The target is a VOC family protein from Bacteroidota: MAQINAYLTFAGKCREAMTFYRECLGGELEFIVIEDSPMAGHFPAELQKSILHSSLAKGNLILLATDMTGPDGMVKGNNVSLSVTCDSEAEMNDYFSALSAGGKVTYPLEDFFAGRMGSLVDKFGMYWSVYYDKKSGQ

The starting nanobody, numbered sequentially along its chain: EVQLVESGGGLVQTGGSLRLSCTASGSNPDLTDEGWYRQVPGTQYELVAGILRLGLLLYEDSVKGRFTISRDNAKNTLYLQMNSLKPEDTGMYYCAGVDPIRVKYSWGQGTQVTVSS

A model of the two together, with the target as the first chain:
Amino acid sequence: MAQINAYLTFAGKCREAMTFYRECLGGELEFIVIEDSPMAGHFPAELQKSILHSSLAKGNLILLATDMTGPDGMVKGNNVSLSVTCDSEAEMNDYFSALSAGGKVTYPLEDFFAGRMGSLVDKFGMYWSVYYDKKSGQ
Amino acid sequence: EVQLVESGGGLVQTGGSLRLSCTASGSNPDLTDEGWYRQVPGTQYELVAGILRLGLLLYEDSVKGRFTISRDNAKNTLYLQMNSLKPEDTGMYYCAGVDPIRVKYSWGQGTQVTVSS
Repeated sequence: MAQINAYLTFAGKCREAMTFYRECLGGELEFIVIEDSPMAGHFPAELQKSILHSSLAKGNLILLATDMTGPDGMVKGNNVSLSVTCDSEAEMNDYFSALSAGGKVTYPLEDFFAGRMGSLVDKFGMYWSVYYDKKSGQ
Repeated sequence: EVQLVESGGGLVQTGGSLRLSCTASGSNPDLTDEGWYRQVPGTQYELVAGILRLGLLLYEDSVKGRFTISRDNAKNTLYLQMNSLKPEDTGMYYCAGVDPIRVKYSWGQGTQVTVSS
């Protein structure tokens, strides 16, 4: 079955950001660092600690990230947000609080007919929606 | 597991051309940050050409202008077009890329390129 996974670009902040997401969400965090890769010789000294590839995984929650940019560099936009659907109201509250630390709440956690949701921009500039569906969670 | 199979190596005269192919197959065969590597006898592998996830191309200085890396996503195949070949291009060529699920490199078995005078 096909899946969609977020693959984030941080242009130097990948280790810091993914460590933060591990603290917020839990899971298993792994890195491939440029200096430990077979392509290390093509990178200058200041980029040797950069992250070629990283993964944070917790069940179906998968977040991928890199410091590597394309030929056009990196341009941040506001047209994509990451949506996390939580298994409980407690998990939703914990994720929302942790992800918003040092960032900006754009829509506070509020009840609606089918559950609760809120939105934020985290301290690395990533847009998030955090959602709990009362019908799936009870 | 991802399985990589290289092809297209062989014997060619100086000034000739070869096109190497690398096809990925198996469970979750989509690799990223792919490249062609060659082994200089008695030394470690070195990157010949790479294509990173967002399309940044990397080339070893000695092959710039002569070699071109490309990818056919529909065929899940990585190519290395090698033109104006020189005897110093002789070696075993390997394709490799990052397996995002296992967070490590996957490597092919290699294909021999021999450039005669």

Every structure and every effect on binding described here comes from computation, not experiment.

Is predicted binding enhanced by D33N, in CDR1, where Asp33 rests against target Leu52? No, it is essentially unaltered, and the starting design stays. Asn33 keeps that contact, which apparently needs no charge.

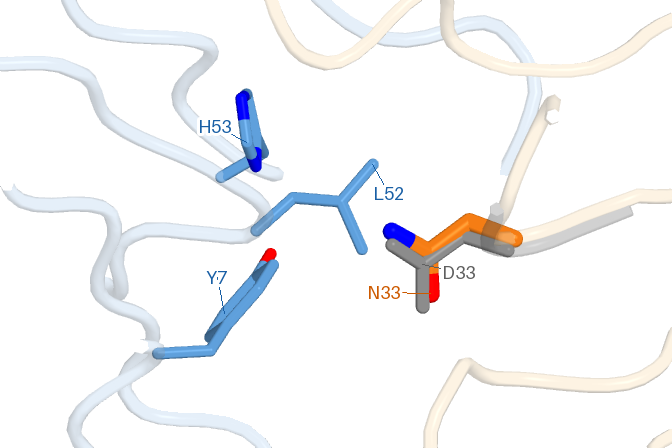
D33N near target Tyr7, Leu52 and His53, with the old side chain gray, the new one orange and target residues blue. Only one of the repeated predictions is pictured each time, with dashes for its possible hydrogen bonds; the discussion ignores those that don't recur across predictions.

Is the Y59F, K104Y, Y105V mutant predicted to improve on the best design so far? Tyr59 in CDR2 grazes target His42; in CDR3, Lys104 grazes target Ile32 and Tyr105 covers target Pro38 and Leu52. No, it is a step backward. Phe59 and Tyr104 remain peripheral, while Val105 lets go of target Leu52. The lost ring may matter, though no change is tested alone.

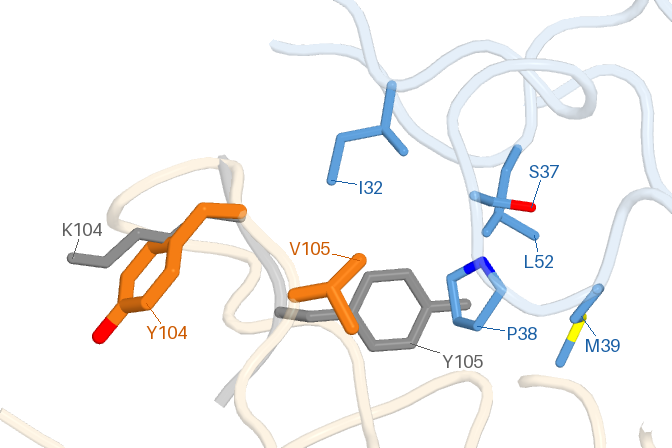
Y105V and K104Y near target Ile32, Pro38 and Leu52.

Do D33F, G55V and P100W make the binder less effective in the model? Asp33 touches target Leu52, Gly55 brushes target Pro71, and Pro100's backbone hydrogen-bonds to target His53. Yes, far less effective. Trp100 keeps the bond and adds packing against target Tyr7, His53 and Leu64, but Phe33 and Val55 find no stable partner, and CDR2 loses contacts with target Phe43 and Thr69. The added bulk may unseat the loops.

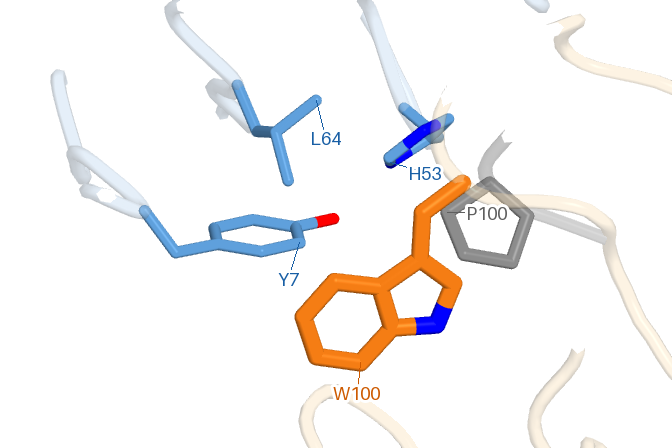
P100W near target Tyr7, His53 and Leu64.

Could V103I cost the binder some predicted grip, given that Val103 sits against target Glu30, Ile32 and His53? Yes, the grip loosens. Ile103 additionally reaches target Phe31, Ser54 and Ser55, but Pro100 loses its backbone bond to target His53. The larger side chain probably wedges CDR3 out of position, so more contact need not mean a better fit.

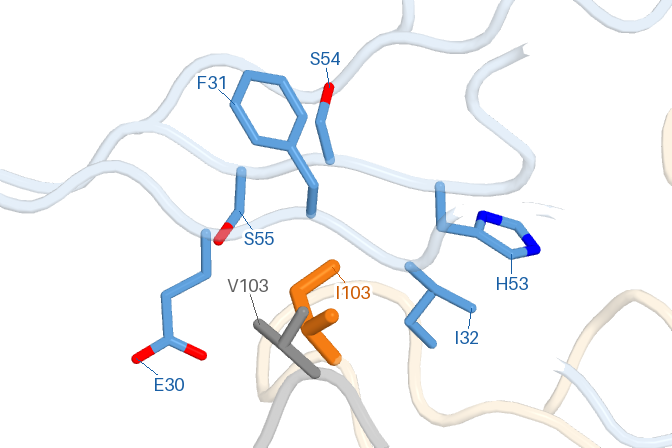
V103I near target Glu30, Ile32, His53 and Ser55.

Do L56V, Y59L and K104R give better predicted affinity? The old residues only skim the target: Leu56 at Thr69 and Pro71, Tyr59 at His42, Lys104 at Ile32. No, affinity is about equal, and none is kept. Val56 settles on target Gly70, while the others stay marginal, which probably explains the indifference.

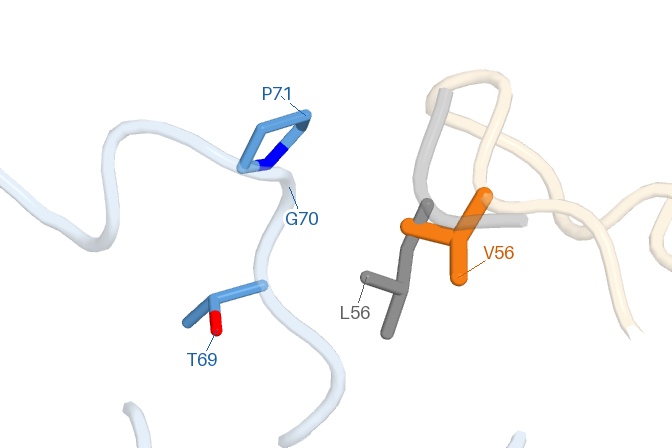
L56V near target Thr69, Gly70 and Pro71.

Is modelled binding enhanced by D33N, L54N and L56R? Asp33 meets target Leu52, Leu54 lies on target Thr69 and Gly70, and Leu56 skirts the same loop. Yes, it is enhanced, and this becomes the best design so far. Asn33 keeps its contact, Asn54 hydrogen-bonds to target Thr69's backbone, and Arg56 brushes target Phe43. D33N alone was neutral, so the likely gain lies in offering polar CDR2 groups to the target loop's backbone.

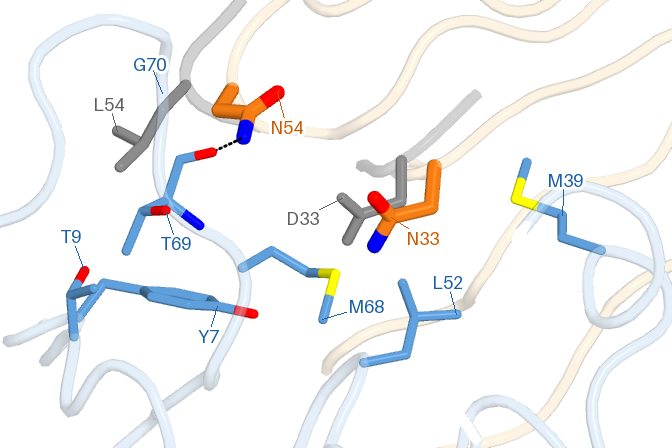
L54N and D33N near target Leu52, Thr69 and Gly70.

Are L52F, N54H and L58F together a predicted improvement? Binder Leu52 touches target Met39 and Phe43, Asn54 bonds to target Thr69, and Leu58 leans on target Phe43. No, they are a large step backward. Phe52 extends to target Leu52 and Met68 and Phe58 keeps its partner, but His54 loses the hydrogen bond. That loss, or crowding among the rings, may be responsible.

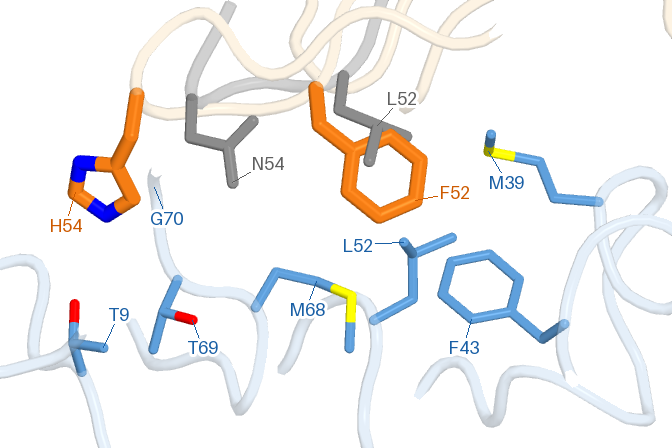
L52F and N54H near target Met39, Phe43, Met68 and Thr69.

Does K104V make the binder less effective in the model, when Lys104 only grazes target Ile32? Yes, far less effective, and the mutant cannot be placed reliably on the target. So faint a contact does not explain this; perhaps a long, charged side chain helps CDR3 keep its shape.

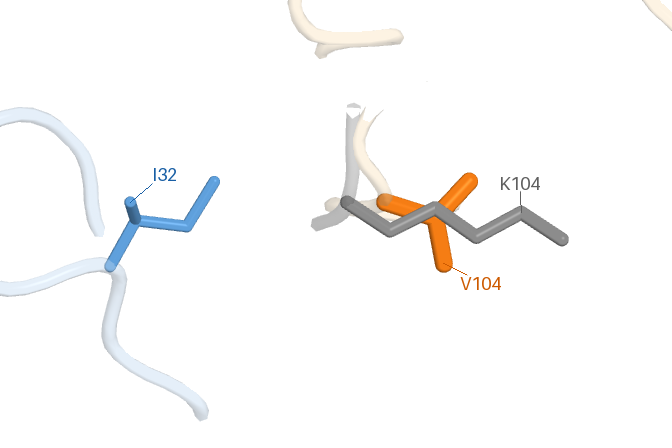
K104V, laid onto the earlier design's pose, near target Ile32.

Could N33D, P100G and R102Y weaken the predicted grip? Asn33 touches target Leu52, Pro100 bonds to target His53, and Arg102 lies at the edge of target Glu30. Yes, it loosens greatly. Asp33 and Gly100 preserve their contacts, while Tyr102 finds no lasting one. Glycine may leave the loop too flexible, or the positive charge near target Glu30 may be missed.

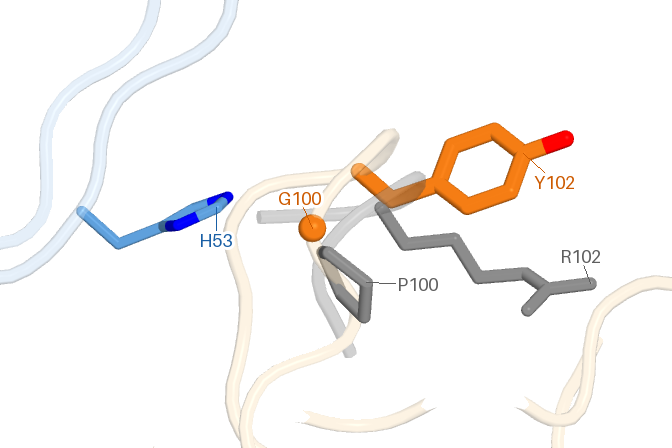
P100G and R102Y, with target His53.

Does V103A give better predicted affinity, with Val103 now pressed against target Glu30, Phe31, Ile32 and His53? Yes, better affinity, and the change is kept. Ala103 retains only target Glu30, but binder Ile101 gains a backbone bond to target Ser55 and packs against target Ile62, while Tyr105 reaches target Ile32. A smaller side chain seems to let CDR3 settle onto the strands, consistent with isoleucine's poorer showing.

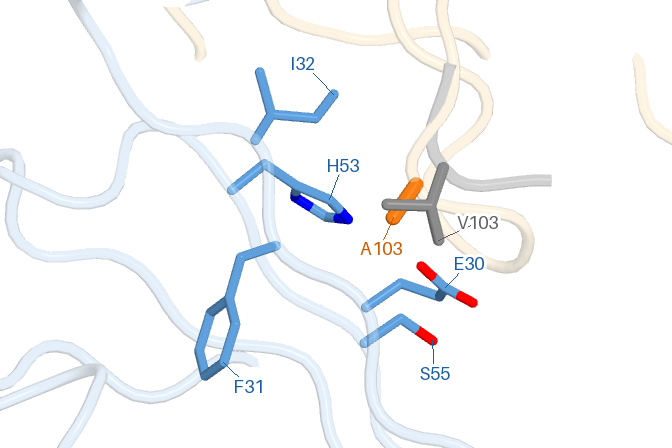
V103A near target Glu30, Ile32, His53 and Ser55.

Is predicted binding enhanced by I101L, A103G and Y105W? Ile101 holds target Ser55 and Ile62, Ala103 touches target Glu30, and Tyr105 covers target Ile32 and Pro38. No, it is essentially unaltered, so these are set aside. Trp105 spreads onto target Met39 and Leu52, and Lys104 forms a salt bridge with target Glu30. However, Leu101 gives up the backbone bond while reaching target Leu64, and Gly103 hardly touches anything. Gains and losses plausibly cancel.

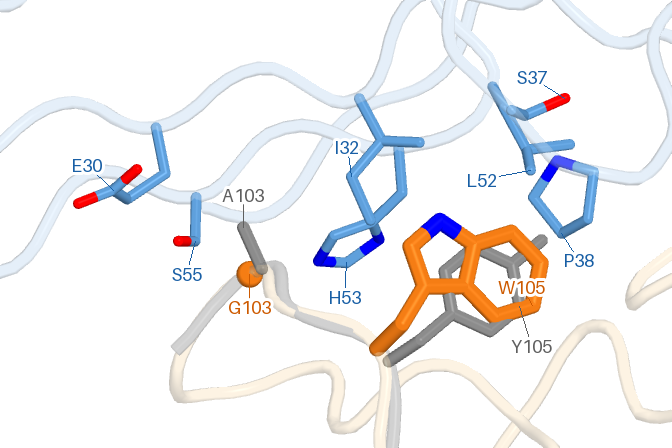
Y105W and A103G near target Glu30, Ile32, Pro38 and Leu52.

Is the G55Q, L58E, Y105W mutant a predicted improvement? Gly55 has no stable partner, Leu58 now only skims target Met39, His42 and Phe43, and Tyr105 covers target Ile32 and Pro38. Yes, it is an improvement, and all three changes are carried forward. Gln55 brushes target Pro71, Glu58 hydrogen-bonds to target His42 and rests on Phe43, and Trp105 adds target Leu52. Binder Leu52 and Arg53 reach target Met68 and Thr66, respectively, though Asn54 loses its bond to target Thr69. A polar anchor and a broader ring may both contribute.

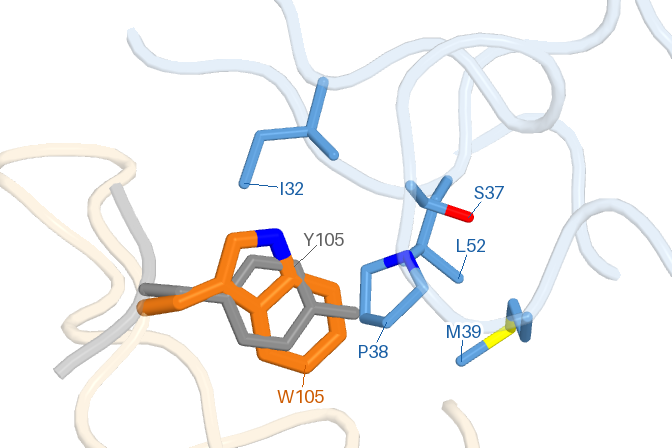
Y105W near target Ile32, Pro38 and Leu52.

Does R56A make the binder less effective in the model? Arg56 now lies along target Met68 and Thr69, bonding to the latter's backbone. Yes, less effective. Ala56 makes no lasting contact, and binder Leu52 and Arg53 lose packing too. Arginine's reach and hydrogen bond probably hold CDR2 against this loop.

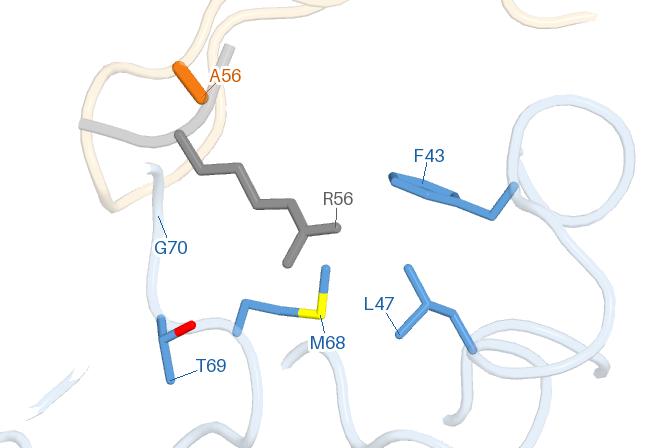
R56A near target Met68, Thr69 and Gly70.

Could Y59L cost some predicted grip, where Tyr59 grazes target His42? No, the grip stays as before, and tyrosine remains. Leu59 is equally peripheral, so the ring apparently contributes little.

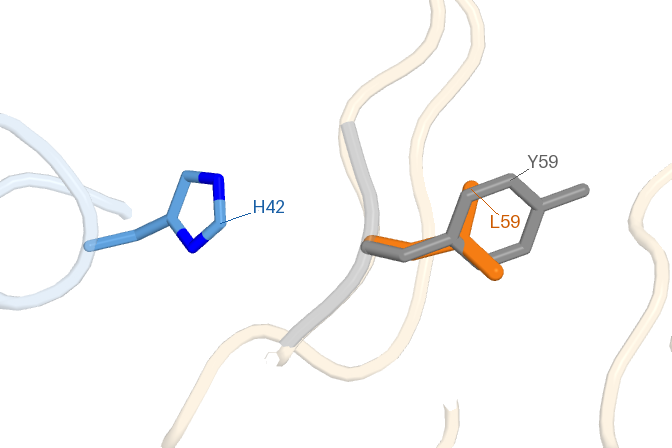
Y59L near target His42.

Does E58V give better predicted affinity, replacing a glutamate that bonds to target His42 and rests on Phe43? No, poorer affinity. Val58 still touches the histidine but cannot hydrogen-bond through its side chain, and binder Leu52 and Arg53 lose contacts. This suggests the glutamate helps position CDR2.

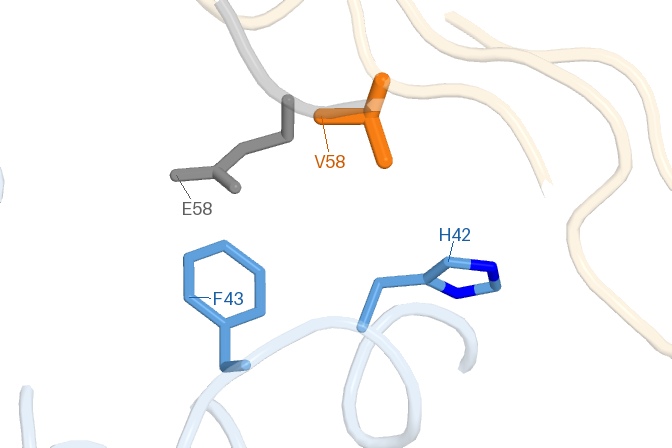
E58V near target His42 and Phe43.

Is modelled binding enhanced by E58K, at that same contact with target His42 and Phe43? No, it is greatly diminished. Lys58 packs against the phenylalanine and bonds to the histidine's backbone, while the same neighboring contacts disappear. Since lysine fares worse than valine, this spot probably favors an acceptor and disfavors positive charge.

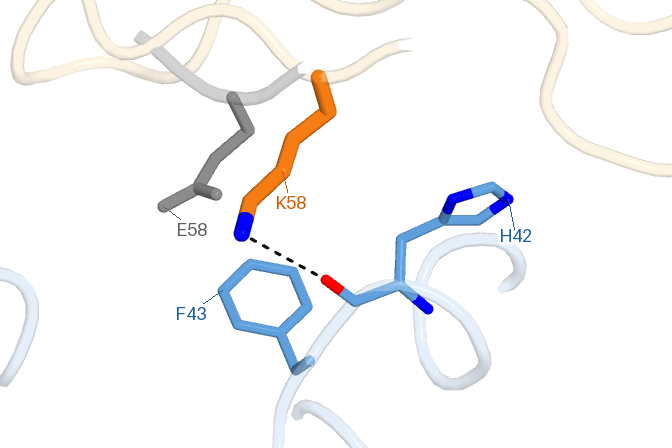
E58K near target His42 and Phe43.

Are R53L, R56L and D99N a predicted improvement? Arg53 rests on target Tyr7 and Thr66, Arg56 holds target Met68 and Thr69, and Asp99 grazes target His53. No, they are a step backward. Leu53 adds target Met68 and Asn99 stays marginal, but Leu56 touches only target Gly70, and Asn54 loses a bond to target Thr9. Losing Arg56's hydrogen bond is a likely contributor, as with R56A.

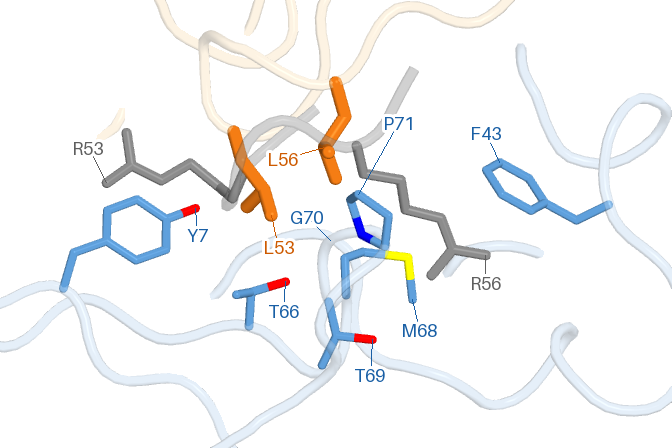
R53L and R56L near target Tyr7, Thr66, Met68 and Thr69.

Do L52F, R53T and Y59L make the binder less effective in the model? Binder Leu52 contacts target Met39, Leu52 and Met68, Arg53 meets target Tyr7 and Thr66, and Tyr59 skims target His42. No, it is equally effective, and the changes are not kept. All these contacts persist, and Thr53 adds a hydrogen bond to target Tyr7. The positions seem tolerant when their packing survives.

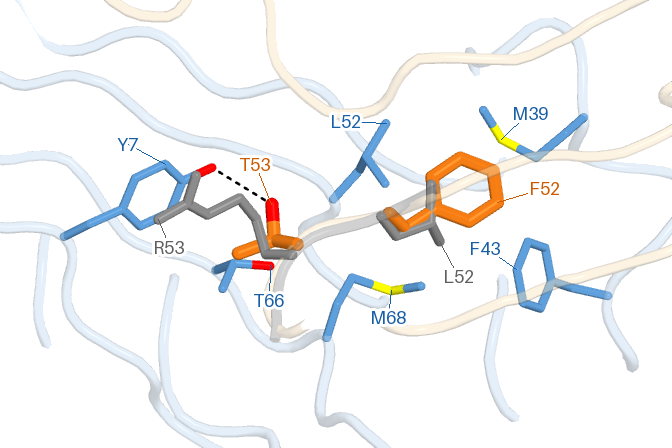
L52F and R53T near target Tyr7, Met39, Thr66 and Met68.

The best design overall carries D33N, L54N, G55Q, L56R, L58E, V103A and Y105W. It is predicted to bind far better than the start, with a confidently modelled interface: EVQLVESGGGLVQTGGSLRLSCTASGSNPDLTNEGWYRQVPGTQYELVAGILRNQRLEYEDSVKGRFTISRDNAKNTLYLQMNSLKPEDTGMYYCAGVDPIRAKWSWGQGTQVTVSS

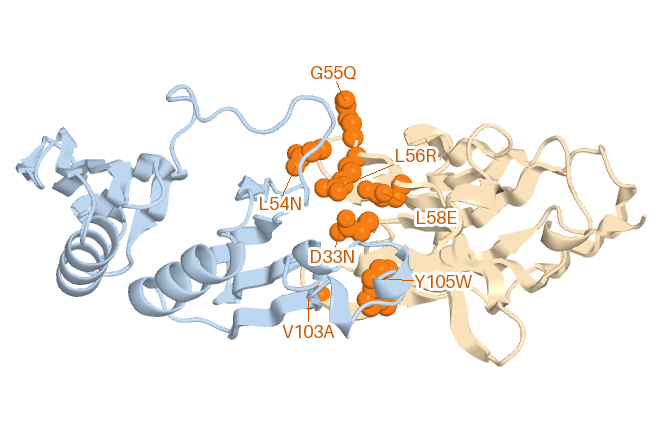
The final complex, target pale blue and binder pale orange, with side chains that differ from the start as orange spheres.

What does this target want from a binder? In CDR2, the predictions favor polar anchors: Glu58 for target His42, Arg56 for the backbone of target Thr69, and probably Asn54 for target Thr9 and the backbone of Met68. Beside them, binder position 52 suits a hydrophobic side chain against target Met39, Leu52 and Met68.

In CDR3, they favor a small residue, alanine, at 103, with Pro100 and Ile101 bonding through their backbones to target His53 and Ser55. A large aromatic at 105 appears to suit target Ile32, Pro38 and Leu52, while framework Tyr37, Leu47 and Trp107 cover target Pro38, Met39 and His42.

Binder position 59 looks permissive. The predictions argue against extra bulk at 103, valine at 104, removing Arg56, and valine or especially lysine at 58.